The target is a gene transfer agent family protein from Paracoccaceae.

Target sequence: MAGAVDLVWPGGENAFRLGIGELQALQTATGMGPEHLLGLLQLGSWKVEQLEAILRNGLIGGGMEKAEATRLIRQTFSRGFGVALFKPACIQIMQAALYGPEDDPVGELSAVPETVPPDLNTDDGASAASTDLAP

Starting minibinder: DMERFRAILEALKTGDPAEKRRLVRELHKVAVEAHDELMASEEKGSPEGKKRKSQYNQIMGTVMEFANTPDPSEEEIRLRKLLEELV

All structures and outcomes here are computed, with each swap's effect inferred from a predicted complex rather than measured.

## Step 1: N57T and A67S

When N57T and A67S are introduced, the predicted complex is about as tight as before. In the binder's third helix, N57 hydrogen bonds to the backbone of target G82 and rests against target L85, whereas threonine loses the bond and only grazes L85. S67, still small, keeps alanine's contact with target V8. The binder shifts and its V32 meets target F81, which may offset the lost bond. The starting sequence remains the working design.

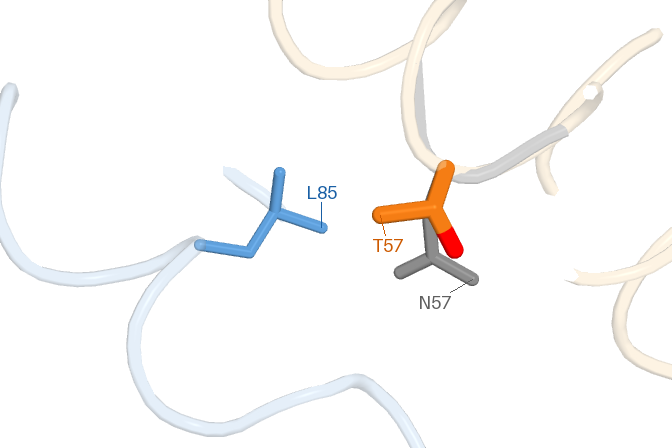
N57T near target L85, with the old binder laid onto the new pose; the old side chain is gray, the new one orange and target residues blue. Throughout, dashed lines are the polar contacts of just the one model drawn; the text goes by what most predictions agree on, which may be fewer bonds.

## Step 2: D36Y and N68T

It would seem that D36Y with N68T leaves predicted affinity far lower. D36, in the binder's second helix, forms a salt bridge with target R79, while binder N68 lies against target L7 and hydrogen bonds to the backbone of V8. Tyrosine lacks the charge and threonine has less reach, so either could be responsible. The variant has no reliable placement on the target, and both swaps are dropped.

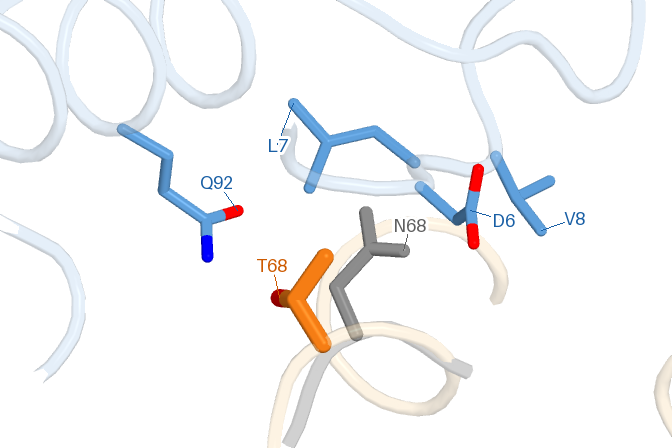
N68T near target D6, L7, V8 and Q92, with the variant laid onto the earlier design's pose.

## Step 3: I8V and E48K

Where I8V and E48K are made, the binder's predicted affinity climbs. Neither position, in the first and third helices respectively, touches the target consistently before or after. Binder V32 gains contact with target F81, but it also does so in step 1 without a net benefit. The contacts therefore leave the gain unexplained, and neither swap can be credited alone. Both enter the working design.

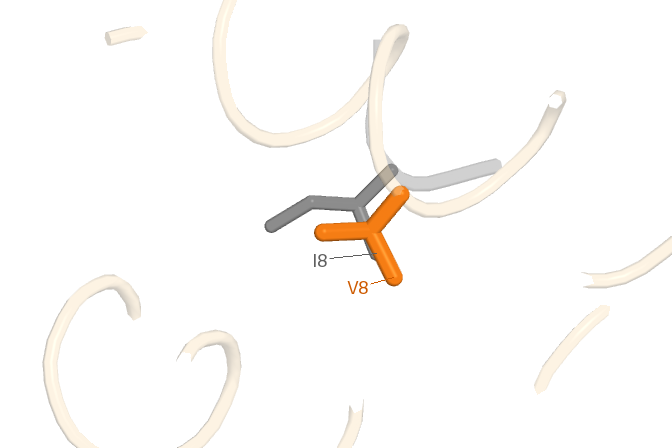
I8V, with no target residue close enough to be drawn.

## Step 4: D36Q and G61S

Compared with the working design, the binder carrying D36Q and G61S shows a loss of predicted affinity. Q36 still lies against target R79, but a neutral amide cannot make aspartate's salt bridge. Binder position 61, in the third helix, just brushes target L85 as either glycine or serine. The lost charge pair is the likelier cause, though the swaps are not separated. Neither is kept.

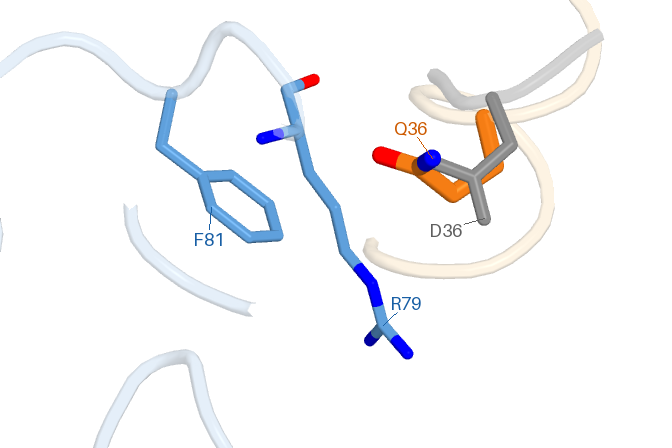
D36Q beside target R79 and F81.

## Step 5: N57I

If N57I is made, binding is predicted to be poorer. Isoleucine keeps the contact with target L85 and adds F81, but gives up the hydrogen bond to the G82 backbone. Threonine also loses that bond in step 1, alongside A67S, with no net cost, so the bond may not be the whole explanation. A larger, wholly nonpolar side chain may sit badly beside the loop's polar backbone. N57 stays.

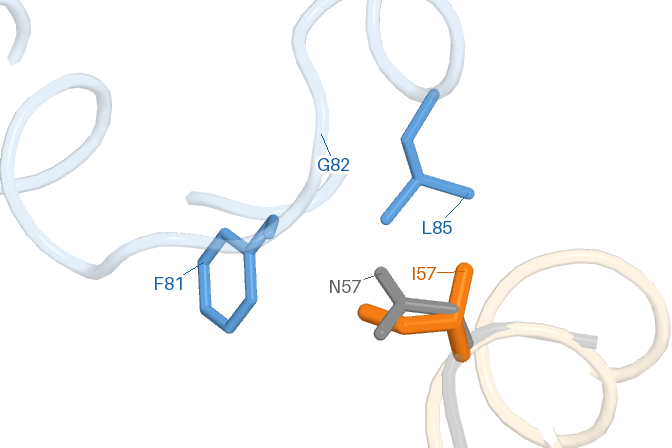
N57I beside target F81, G82 and L85.

## Step 6: E33D

With E33D in place, the binder roughly matches the working design in predicted affinity. The swap shortens a side chain in the second helix and keeps its negative charge. Neither form has a lasting contact with the target, which fits the neutral result. E33 is retained.

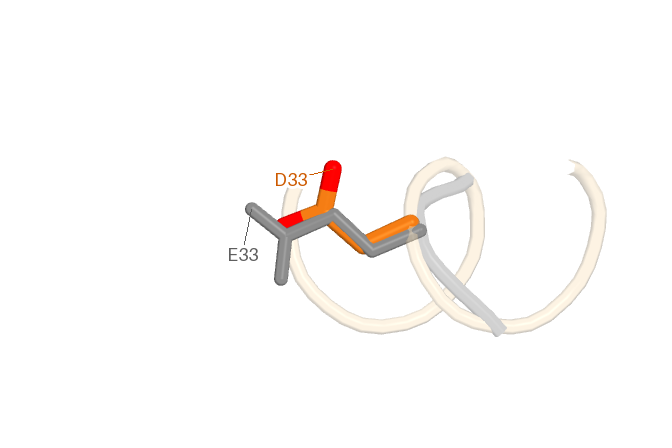
E33D, with no target residue near enough to show.

## Step 7: A67Y

When A67Y is introduced, the modelled complex is much weaker. Alanine and tyrosine both lie against V8 on the target's strand, so the contacts alone do not account for the drop. Since serine is tolerated here in step 1, a reasonable inference is that the site has room for a small side chain but not an aromatic ring. A67 stays.

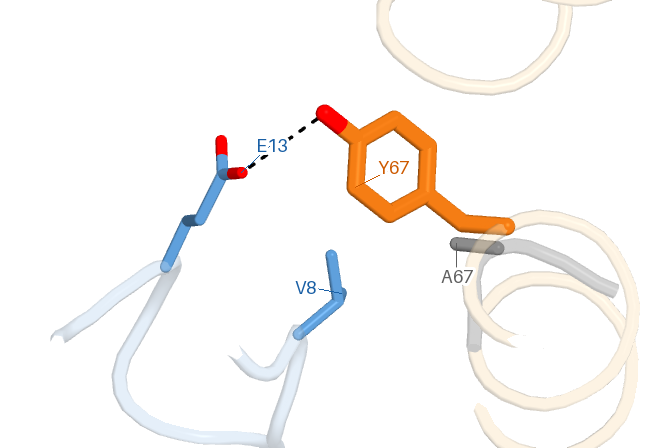
A67Y beside target V8 and E13.

## Step 8: N68H

It would seem that N68H leaves computed affinity much lower. Histidine keeps the contact with target L7 and reaches Q92, but the hydrogen bond to the V8 backbone disappears. A new bond from binder H35 to the backbone of target G80 does not make up for it. Asparagine's compact amide probably meets the strand's backbone in a geometry the ring cannot copy. The swap is discarded.

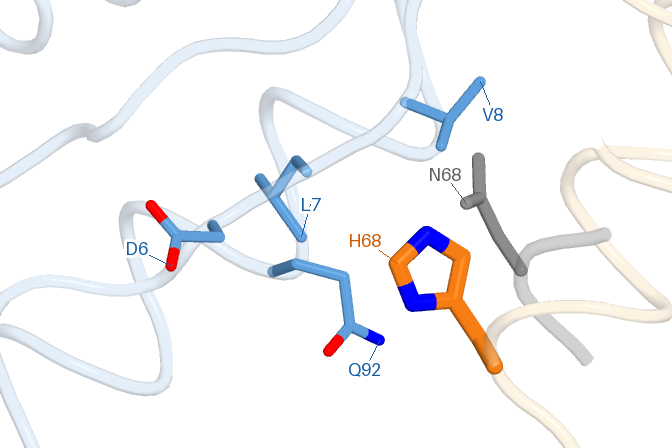
N68H among target D6, L7, V8 and Q92.

## Step 9: M64Q

Where M64Q is made, predicted affinity falls sharply. M64 extends from the binder's third helix onto a largely nonpolar patch formed by target V8, W9, P10 and L85. Glutamine keeps V8, W9 and P10 but loses L85, while binder N68 picks up target Q92. Glutamine is close to methionine in length, so the likely problem is a polar amide pressed against a greasy surface. M64 stays.

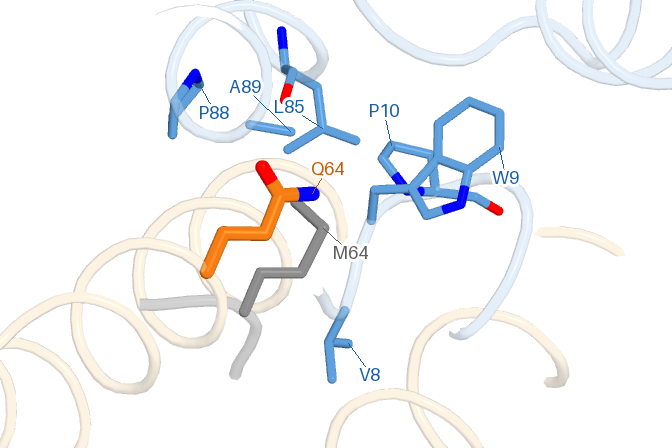
M64Q among target V8, W9, P10, L85, P88 and A89.

## Step 10: N68M

Compared with the working design, the binder carrying N68M shows a large loss of predicted affinity. No dependable pose emerges, so methionine's contacts cannot be read. Its side chain cannot donate the hydrogen bond that asparagine offers the target's V8 backbone. Together with N68H, this suggests that extra bulk near target L7 is no substitute for that bond. N68 stays.

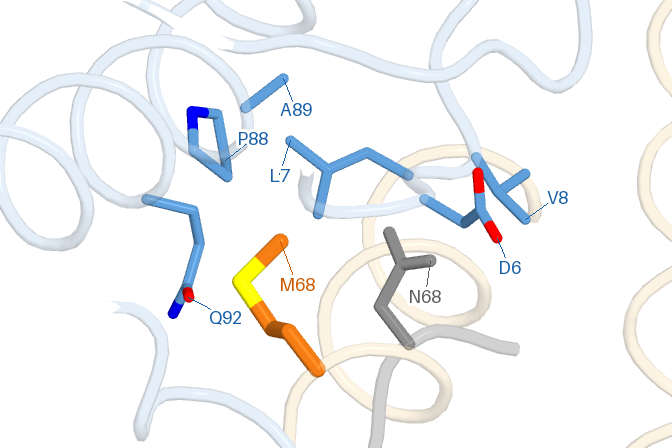
N68M with target D6, L7, V8, P88, A89 and Q92.

## Step 11: K53Y

If K53Y is made, binding is expected to be better. K53, in the binder's third helix, hydrogen bonds to the backbone of target G80, and tyrosine bonds to the backbone at both G80 and G82. Glycines leave a loop's backbone accessible, and a hydroxyl that can both donate and accept, held on a rigid ring, plausibly suits it well. The pose shifts, and binder H35 trades its packing on G80 for a hydrogen bond to the backbone of target R79. Y53 joins the working design.

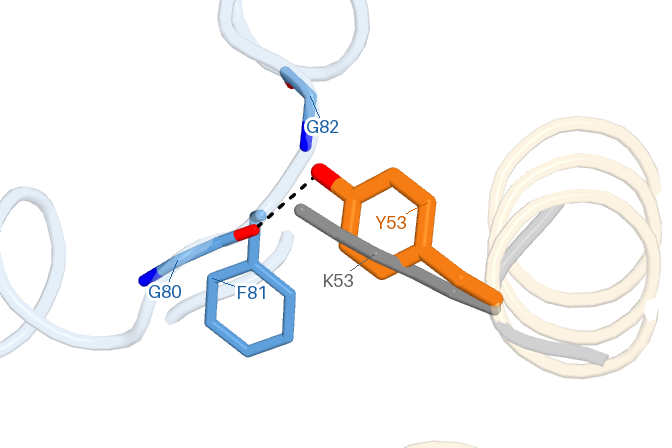
K53Y beside target G80, F81 and G82, with the old binder laid onto the new pose.

## Step 12: M64R

With M64R in place, the binder is predicted to fall far short of the working design. The swap puts a long, charged side chain where methionine covers target V8, W9, P10 and L85, and the variant finds no trustworthy pose. Like glutamine, arginine probably pays a price for burying a polar group on this patch. The swap is dropped.

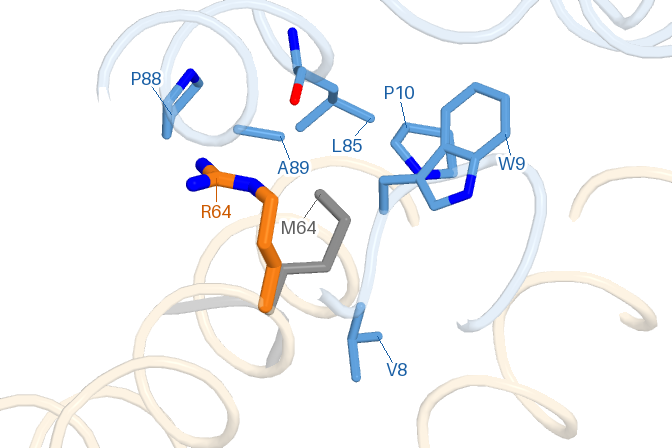
M64R near target V8, W9, P10, L85, P88 and A89, with the variant laid onto the earlier design's pose.

## Step 13: R52L

When R52L is introduced, the predicted complex is tighter. This position in the binder's third helix has no consistent target contact as arginine or leucine, but the pose changes. Binder H28, in the second helix, already bonds to the backbone of target W9; it now leaves V8 and adds hydrogen bonds to the backbone of P10 and G12. Binder V32 gains target R79, while M64 loses L85. The benefit appears indirect, perhaps through a better seating of the second helix, though the contacts do not show how leucine brings this about. L52 is carried forward.

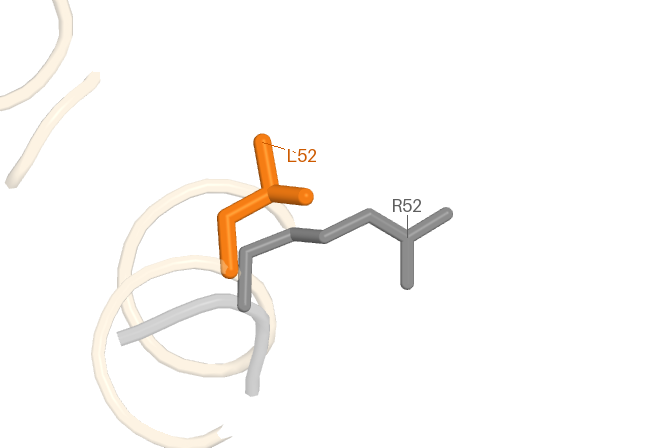
R52L, with no target residue within drawing range.

## Step 14: M64Q

It would seem that M64Q, now made alongside Y53 and L52, leaves predicted affinity lower. Glutamine touches target V8, W9 and P10, just as methionine does in this pose. However, binder H28 loses its hydrogen bonds to the backbone of W9, P10 and G12 and returns to V8. L85 is no longer involved at position 64, which strengthens the inference that polarity itself is the trouble, here possibly unsettling a neighboring contact. M64 stays.

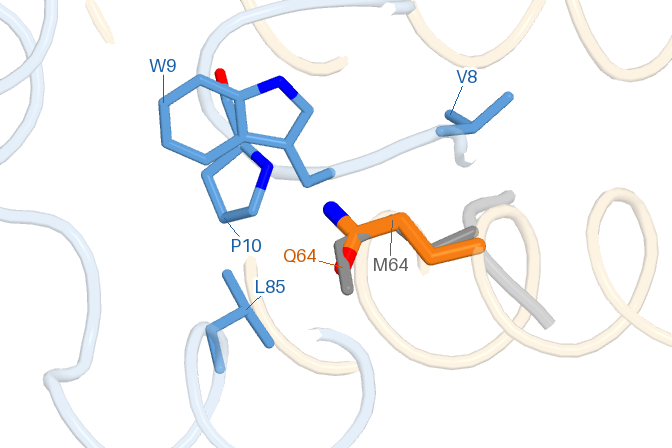
M64Q beside target V8, W9, P10 and L85.

## Step 15: H35R

Where H35R is made, modelled affinity drops steeply. H35, in the binder's second helix, hydrogen bonds to the backbone of target R79 and nestles against R79 and F81. With arginine, the binder cannot be placed with confidence. Losing the compact ring and bringing a positive charge close to R79 are both plausible causes. H35 is retained.

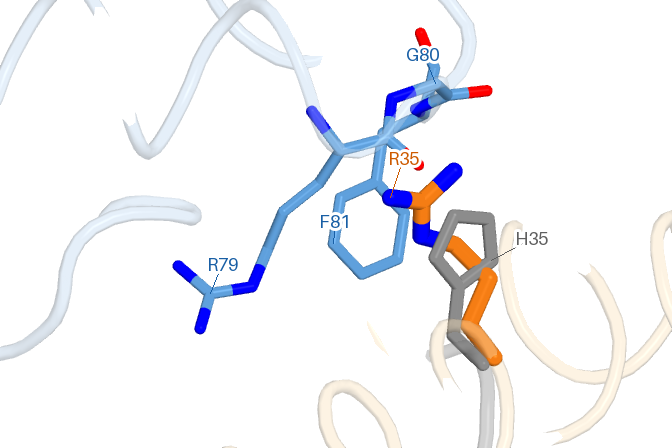
H35R near target R79, G80 and F81, with the variant laid onto the earlier design's pose.

## Step 16: D36N and Y53I

Compared with the working design, the binder carrying D36N and Y53I shows a large loss of predicted affinity. N36 touches target R79 without a salt bridge, and I53, lacking a hydroxyl, loses the bonds to G80 and G82 and makes no steady contact. The arrangement from step 13 also reverts: binder H28 leaves the P10 and G12 backbone for V8, V32 loses R79, and M64 regains L85. Binder H35 returns to G80. Either swap could account for the loss, and neither is kept.

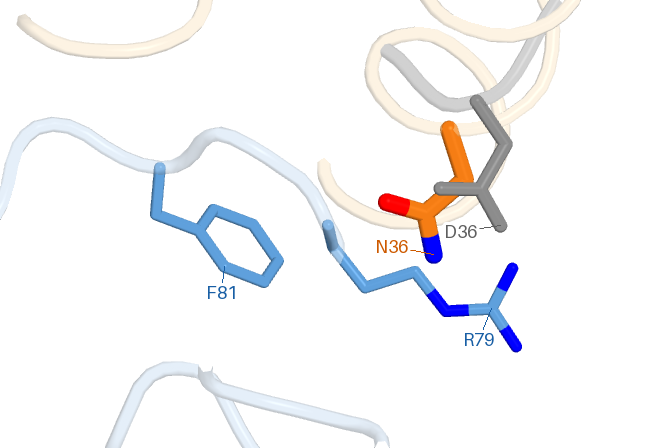
D36N beside target R79 and F81.

## The resulting design

The best design is the one from step 13. It carries I8V, E48K, R52L and K53Y, has a confidently modelled interface, and is predicted to bind far better than the start.

Final sequence: DMERFRAVLEALKTGDPAEKRRLVRELHKVAVEAHDELMASEEKGSPKGKKLYSQYNQIMGTVMEFANTPDPSEEEIRLRKLLEELV

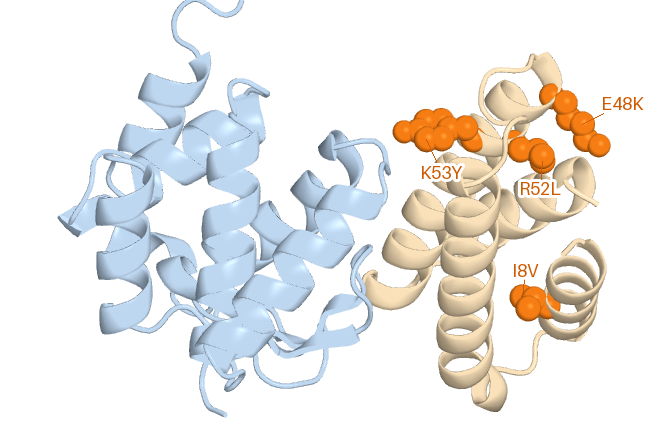
The whole final complex, with the target pale blue, the binder pale orange and side chains that differ from the start as orange spheres.

## What this target wants

The predictions favor a binder that spans two target regions, combining nonpolar packing with hydrogen bonds to the backbone.

Along the strand and loop from target L7 to E13, they favor asparagine at binder position 68 to bond with V8, a small residue at 67, and nonpolar methionine at 64 over V8, W9 and P10. Binder H28 bonds to the loop's backbone, R25 pairs with E13, V24 touches V8, and M60 bridges P10, F81 and L85, although these positions are never varied.

From target R79 to L85, they favor tyrosine at binder position 53 for the G80 and G82 backbone, histidine at 35 against R79 and F81, and a small polar residue such as asparagine at 57. Binder V32, also never varied, packs beside H35. Aspartate at 36 appears to suit R79, though every replacement comes paired with another swap.

The predictions disfavor polar or charged side chains at 64, a bulky ring at 67, histidine or methionine at 68, isoleucine at 57 and arginine at 35. Positions away from the interface also deserve attention, since R52L and the pair I8V and E48K improve predicted binding with no steady target contact of their own.